# A minibinder against a bacterial toxin

The target is a toxin from Bacteria, and the sequence shown may be one domain of it.

Target: MKVKYFDWNREKSVLLKKKRGVSFEELVNVIIEGGLLDIIDHPNKEKFSNQQVFVIEFDDYIYLIPFVEDKEKYFLKTLYPSRKMTKIYLIERRKK
Starting binder, a minibinder: MRRRKERFLALPVLNGRRVVVIRIDPSGRIRYYLGPREDVREFIEKQSGKDPEELLEELAKVEKEYYGKKSRYSRRRLYRRVVRRFLRRVRR

Everything here, structures and rankings alike, is computed; no assay has tested whether any of these designs binds.

## E42Q with F43P

Problem: The starting design serves as the first reference. Both edits fall on neighboring residues of the binder's helix 1: E42Q removes a negative charge, and F43P replaces an aromatic ring with a smaller, rigid residue. How does the variant rank?

Solution: It ranks far lower, and the reference stands. In the reference, binder E42 forms a salt bridge with target K2, and binder F43 rests against target V3. Q42 keeps no lasting contact with the target, and P43 only grazes V3. Binder D39 gains a hydrogen bond to the backbone of K2, and R72 now touches E57. A likely reason is that neutral glutamine cannot replace the salt bridge, but the pair doesn't show which edit costs more.

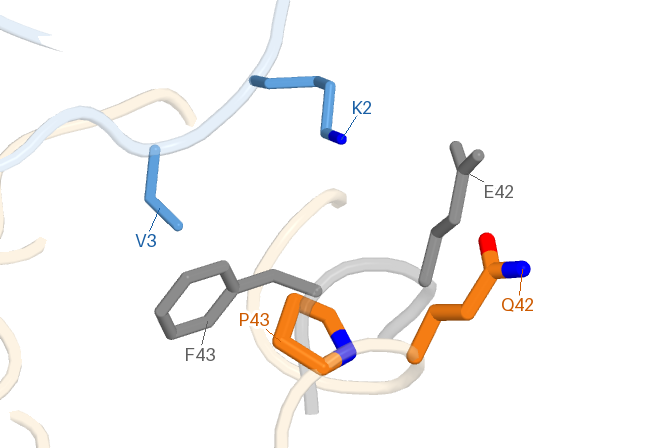
E42Q and F43P near target K2 and V3, with the old side chains in gray, the new ones in orange and the target's residues in blue. Dashes in these pictures mark polar contacts in a single prediction; the discussion ignores those that don't recur across predictions.

## Y33R with E42D

Problem: Y33 lies in the binder's strand 3. Y33R trades an aromatic ring for a long positive chain, while E42D in helix 1 keeps the negative charge on a shorter side chain. Does the variant improve on the reference?

Solution: No, predicted affinity decreases by a large margin. R33 still touches target V3, K4 and Y5, as Y33 does, but D42 loses the salt bridge to target K2. Around them, binder R31 lets go of Y5, Y32 loses its backbone pairing with F6, and P36 loses K2, while V21 gains V3. The loss of the aromatic ring at 33 may matter, though E42D could share the blame.

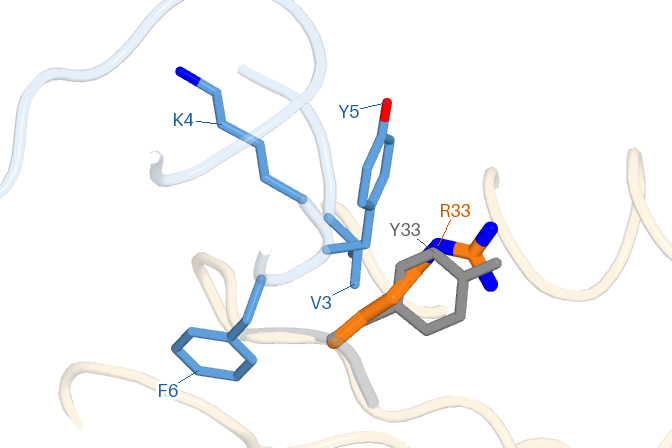
Y33R beside target V3, K4, Y5 and F6.

## L34A

Problem: This single edit shortens a large nonpolar side chain in strand 3 to a methyl group. What does the trimming do?

Solution: The edit is predicted to be deleterious, and the reference is kept. Binder L34 reaches target F6, F54 and Y74, and its backbone bonds with K4 and Y74. A34 retains those backbone bonds and the contact with F6, but its side chain no longer meets F54 or Y74. Since nothing else changes, the inference is fairly direct: alanine is too small to cover this nonpolar patch of the target.

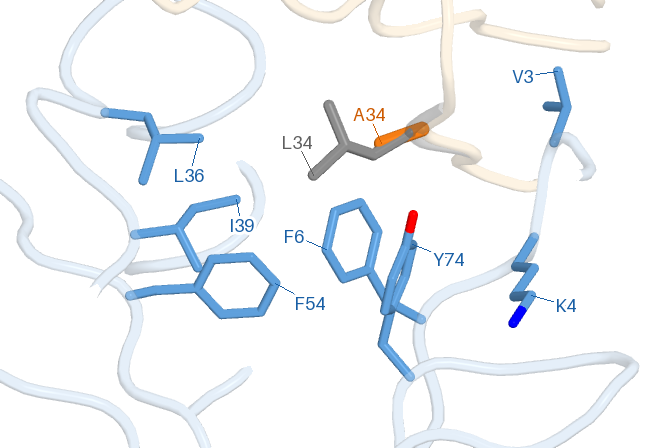
L34A among target V3, K4, F6, L36, I39, F54 and Y74.

## L14R with R31E

Problem: L14R places a positive charge in a binder loop where a nonpolar residue stood. R31E reverses the charge of a residue in strand 3. Where does the variant rank?

Solution: Far below the reference, which remains in place. Binder L14 nestles against target L36, L37 and I39, whereas R14 touches only L37. E31 loses the contact that R31 makes with target Y5. Farther along, binder R76 gives up G34, G35 and its salt bridge with E57, while R72 gains one with D60. A charged side chain probably suits the nonpolar surroundings of position 14 poorly, but R31E may contribute as well.

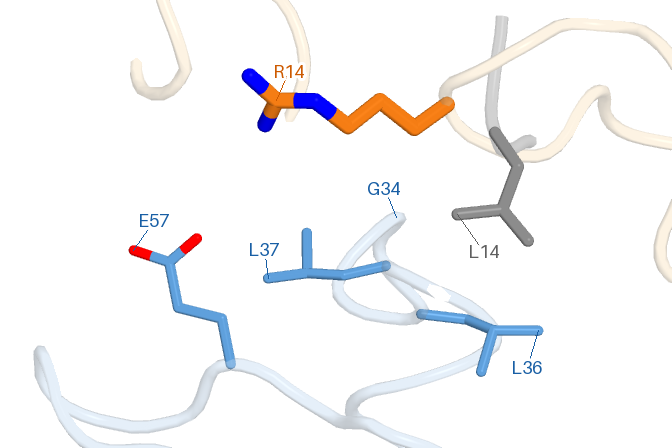
L14R near target G34, L36, L37 and E57, with the old binder laid onto the new pose.

## Y32K with V82A

Problem: Y32K replaces an aromatic residue of strand 3 with a flexible, positively charged one. V82A trims a nonpolar residue in helix 3. Is the combination helpful, harmful or neither?

Solution: The pair is predicted to be beneficial, so both edits are carried forward into a new reference. K32 keeps the backbone pairing with target F6, the contacts with V28 and I32, and the hydrogen bond to N29; only the side-chain contact with F6 goes. Position 82 has no lasting target contact before or after. These contacts show no gain that would explain the better rank, and the two edits cannot be credited separately.

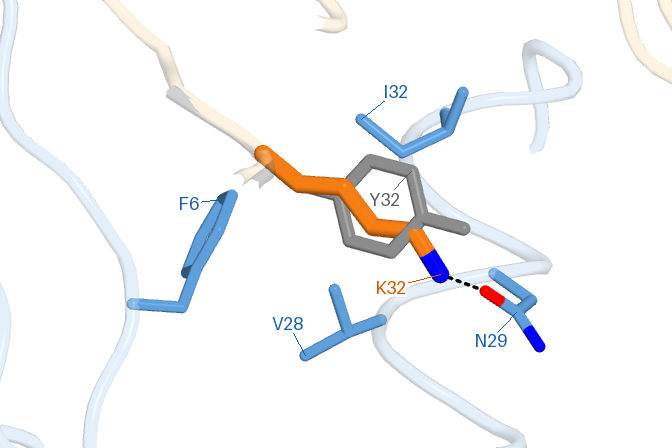
Y32K near target F6, V28, N29 and I32.

## V20G with R72H

Problem: V20G strips the side chain from a strand 2 residue, and R72H exchanges a long, positively charged chain in helix 3 for a shorter ring. How does the variant compare with the new reference?

Solution: It ranks about level, so neither edit is adopted. Binder V20 sits against target I32, which G20 hardly reaches. R72 forms a salt bridge with E57 while lying close to the like charge of target R94; H72 forms a hydrogen bond to E57 instead. Binder D39 also picks up K2. Keeping a polar link to E57 may help offset what is lost.

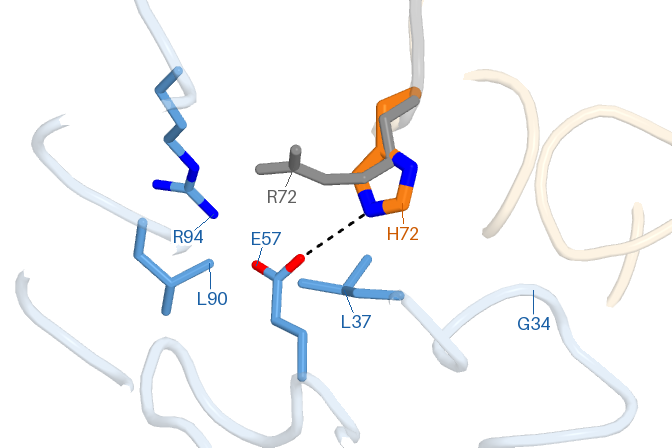
R72H near target G34, L37, E57, L90 and R94.

## G35V with F43K

Problem: G35V adds a branched side chain to strand 3 where there was none. F43K swaps an aromatic ring in helix 1 for a positively charged chain. Does the reference change?

Solution: It doesn't, because this variant ranks far worse. Binder G35 makes only slight contact with target K2, V3 and Y74, while V35 settles against V3. K43 still touches V3, as F43 does. The recorded loss lies next door, where the backbone of binder L34 no longer bonds to Y74. The added bulk at 35 might disturb that neighbor, but F43K could equally be at fault.

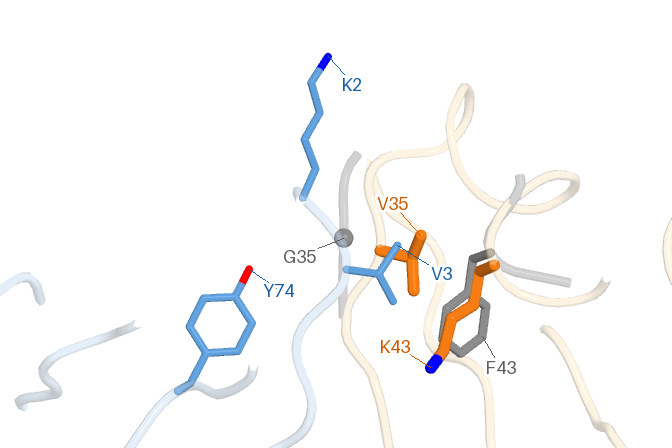
G35V and F43K near target K2, V3 and Y74.

## F43V with R76H

Problem: F43V keeps helix 1 nonpolar at this position but removes the ring. R76H shortens a positively charged residue in helix 3. What is the outcome?

Solution: Predicted affinity decreases sharply, and the reference holds. V43 stays against target V3. At 76 the change is broader: binder R76 touches target G34 and G35 and holds E57 through a salt bridge and a hydrogen bond to its backbone, whereas H76 shifts to E33, touching it and bonding to its backbone. Binder V83 also gains E33. Histidine is shorter and often uncharged, which probably makes it a poor stand-in for the E57 salt bridge, though F43V isn't cleared.

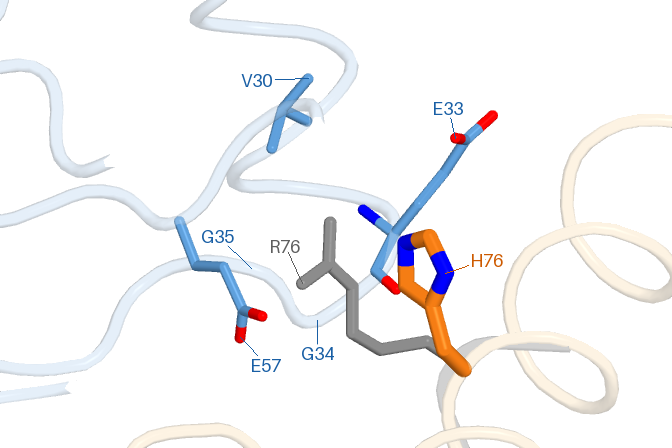
R76H near target V30, E33, G34, G35 and E57.

## D39S

Problem: At the binder's D39, in helix 1, a negative charge gives way to a small, neutral, polar side chain. Does losing the charge matter?

Solution: The edit is predicted to be neutral, and the reference keeps D39. The aspartate only brushes target M1, K2 and V3, and S39 brushes K2 and V3. Elsewhere, binder L14 gains contact with target D38. With so little contact at stake, a small effect is unsurprising.

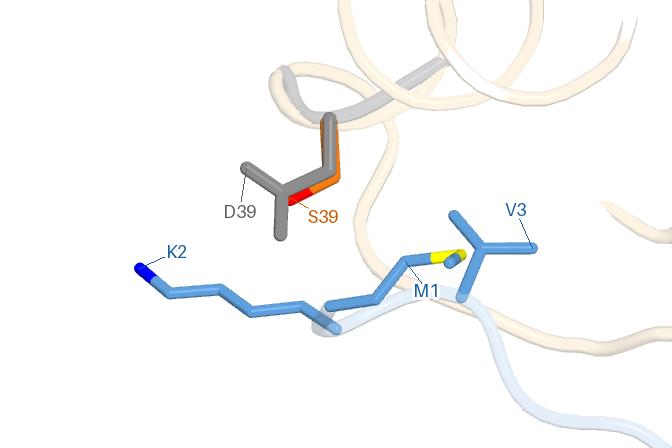
D39S near target M1, K2 and V3.

## V20A with P36R

Problem: V20A trims strand 2 more gently than glycine does. P36R puts a long positive chain in a binder loop in place of a compact nonpolar ring. Which way does the ranking move?

Solution: Hardly at all, and the reference is retained. A20 still meets target I32. Binder P36 lies against target M1 and K2, while R36 loses those contacts and ends up near the like charge of K2. New contacts appear from binder L14 to target D38, D39 to K2, and R72 to R94. They may make up for the loss at 36, though that is only an inference.

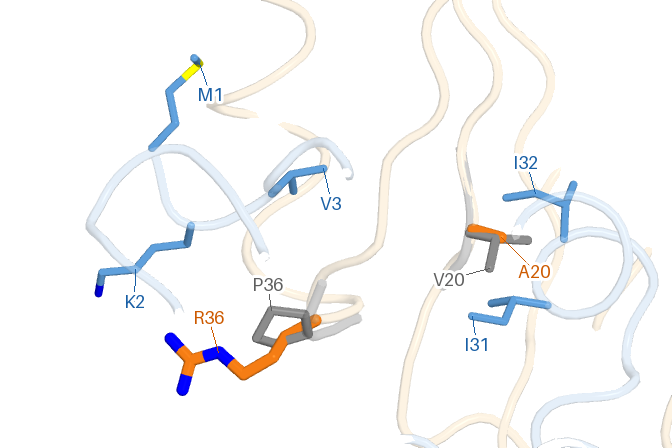
P36R and V20A near target M1, K2, V3, I31 and I32.

## K46Y

Problem: K46Y, in helix 1, replaces a positive charge with an aromatic ring. Can this edit lift the design?

Solution: Its rank is essentially unchanged, so K46 stays. Binder K46 sits close to target K2, which carries the same charge; Y46 has no lasting contact with the target. Removing a like charge might be expected to help, so the flat result suggests that any repulsion here is weak.

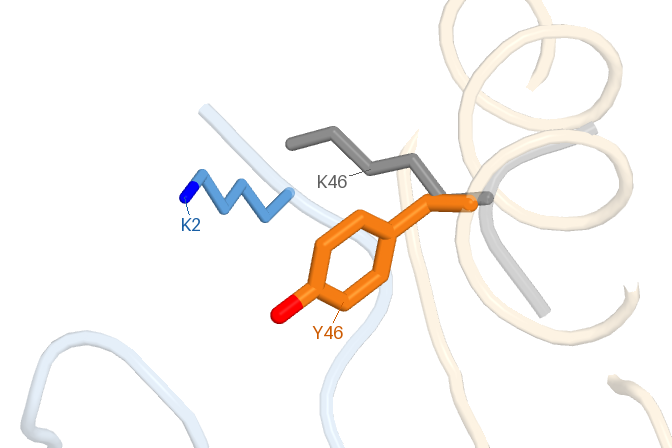
K46Y near target K2.

## Y33I

Problem: Position 33 in strand 3 is edited again, this time alone. Y33I keeps a nonpolar side chain but gives up the ring and the hydroxyl. Is isoleucine an adequate substitute?

Solution: It ranks far worse than the reference, which keeps Y33. The tyrosine lies against target V3, K4 and Y5. For I33, the modelled binder can't be placed on the target with confidence, so no new contacts can be read. Because this edit stands alone, the loss belongs to position 33. Arginine also fares badly there, in a pair, so an aromatic side chain may be what the site needs.

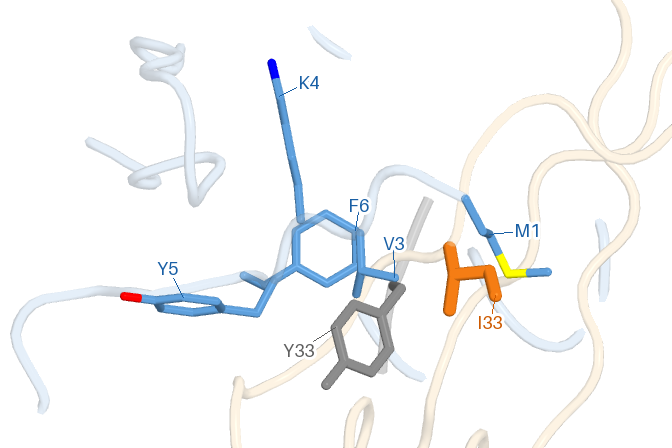
Y33I near target M1, V3, K4, Y5 and F6.

## Y73F with R80K

Problem: Both edits are conservative and lie in helix 3. Y73F removes a hydroxyl, and R80K exchanges one positive side chain for another. Does either kind of change register?

Solution: Together they are predicted to be neutral, and neither is carried forward. In the current reference, binder Y73 has no lasting target contact, and F73 has none either. R80 touches target E33 and forms a salt bridge with it; K80 keeps the contact, though no salt bridge is seen. Lysine still offers a positive charge beside a negative one, which may be enough.

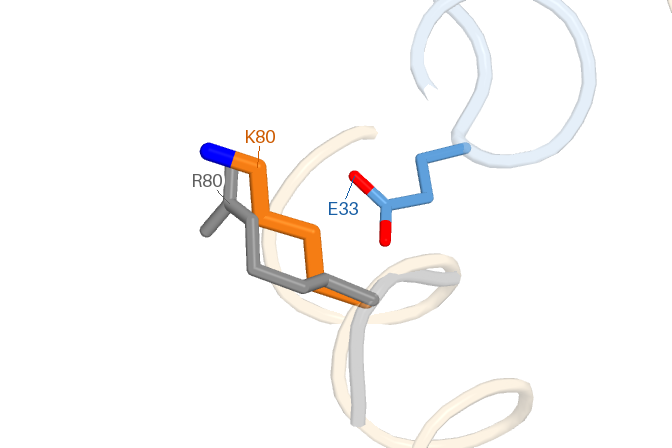
R80K near target E33.

## L14T with V20A

Problem: L14T makes a binder loop residue smaller and polar without charging it. V20A, seen earlier in another pair, trims strand 2. How does the variant fare?

Solution: It ranks on a par with the reference, which is left as it was. T14 gives up the contacts L14 has with target L36, L37 and I39, but its side chain forms a hydrogen bond to the backbone of L36. A20 again keeps I32. Contacts also appear from binder R18 to I39, L34 to I31, and D39 to K2. A small, uncharged polar residue seems tolerable at 14, perhaps because of the new hydrogen bond.

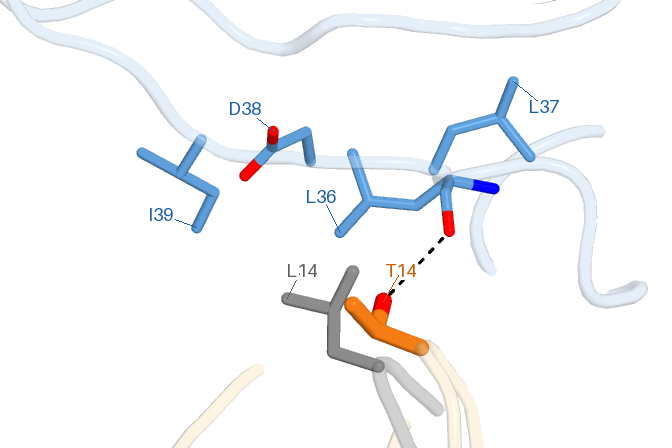
L14T near target L36, L37, D38 and I39.

## Y79L

Problem: Y79L replaces an aromatic residue in helix 3 with a purely nonpolar, flexible one. Is the ring worth keeping?

Solution: Apparently not: the variant ranks better, and Y79L joins Y32K and V82A in the new reference. Binder Y79 touches target E33 and G34, while L79 touches only E33. Elsewhere, binder R17 gains a salt bridge with target D38, and V83 gains contact with I32 and E33. The gain belongs to this lone edit, but the contacts at 79 shrink rather than grow, so they don't explain it.

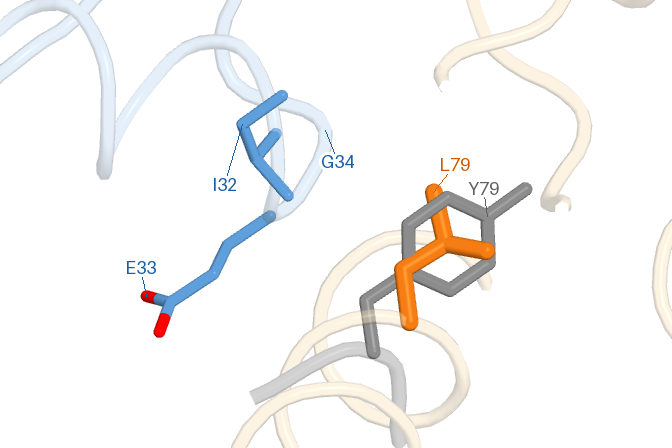
Y79L near target I32, E33 and G34.

## V83I

Problem: V83I lengthens a branched nonpolar side chain in helix 3 by one carbon. Does the extra reach count?

Solution: The edit is predicted to be neutral, and V83 remains in the reference. Valine and isoleucine both touch target I32 and E33. The salt bridge between binder R84 and target E33 disappears, with no visible effect on rank. The two side chains are alike in shape and polarity, which fits the small response.

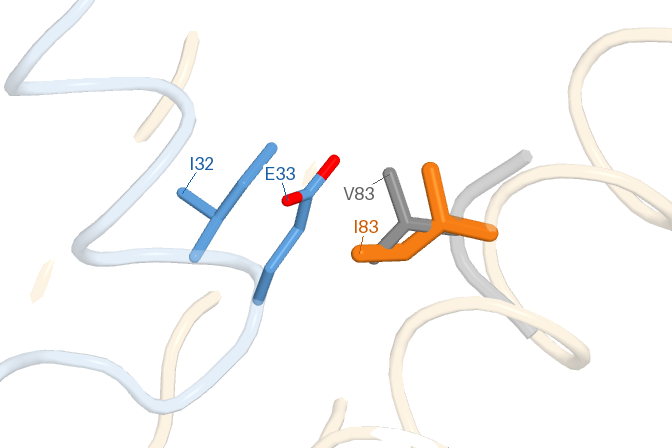
V83I near target I32 and E33.

## F43W with S48A

Problem: F43W trades one aromatic ring for a larger one, and S48A removes a hydroxyl; both lie in helix 1. Does the larger ring change the ranking?

Solution: The variant comes out about equal to the reference, so neither edit is kept. W43 stays against target V3, as F43 does, and position 48 has no lasting target contact either way. Binder L34 gains L36, while three contacts vanish: R17 with D38, V83 with I32, and R84 with E33. Tryptophan probably serves because it remains aromatic and largely nonpolar.

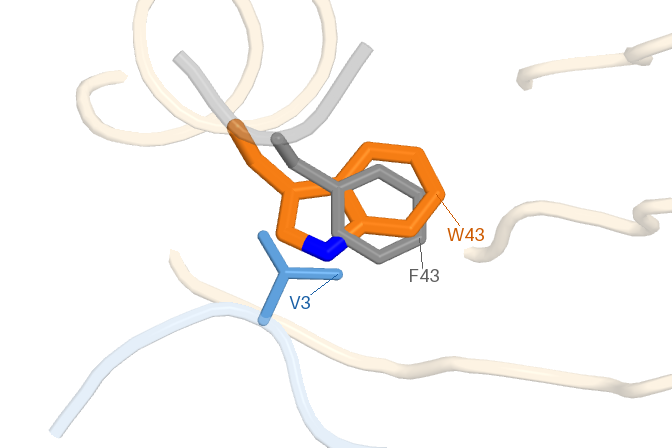
F43W near target V3.

## The final design

The overall best design is the starting binder with Y32K, V82A and Y79L, and it ranks better than the start.

Final binder: MRRRKERFLALPVLNGRRVVVIRIDPSGRIRKYLGPREDVREFIEKQSGKDPEELLEELAKVEKEYYGKKSRYSRRRLLRRAVRRFLRRVRR

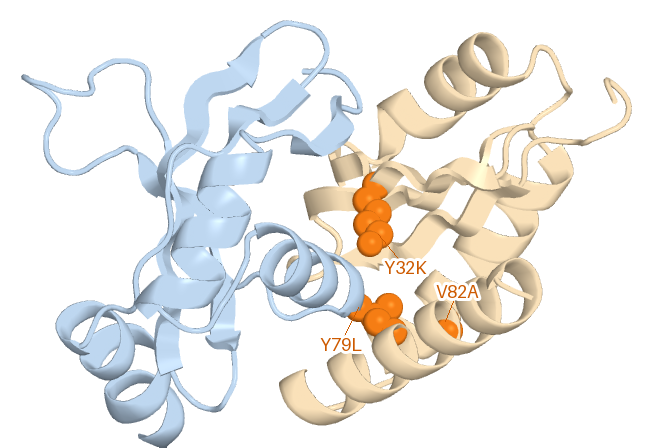
The whole final complex, with the target in pale blue, the binder in pale orange and the side chains that differ from the start as orange spheres.

## What this target wants from a binder

The predictions favor a firm core in the binder's strand 3. Position 33 wants tyrosine against target V3, K4 and Y5: isoleucine alone ranks far lower, and arginine does so in a pair. Position 34 wants a large nonpolar side chain for F6, F54 and Y74, since alanine alone falls short. Lysine at 32 belongs to a favorable pair, though its share is unknown.

Around that core the evidence is softer. Helix 1 seems best with glutamate at 42 facing target K2, and with an aromatic ring at 43 against V3. Tryptophan is tolerated at 43, while proline, lysine and valine appear only in pairs that rank far lower. In helix 3, arginine at 76 looks valuable for reaching E57, and leucine at 79 is the one improvement traced to a single edit.

Other positions are more forgiving. Position 20 accepts smaller residues, and 36, 39, 46, 72, 80 and 83 tolerate the edits tried. Position 14 accepts threonine, but arginine there belongs to a pair that ranks far lower. The salt bridges from binder R17 and R84 can vanish without a change in rank.

The predictions therefore advise against removing the ring at 33, shrinking 34, or casually altering 42 or 76. They also urge caution about adding charge at 14 or bulk at 35, although those warnings rest on paired edits and would need single ones to confirm them.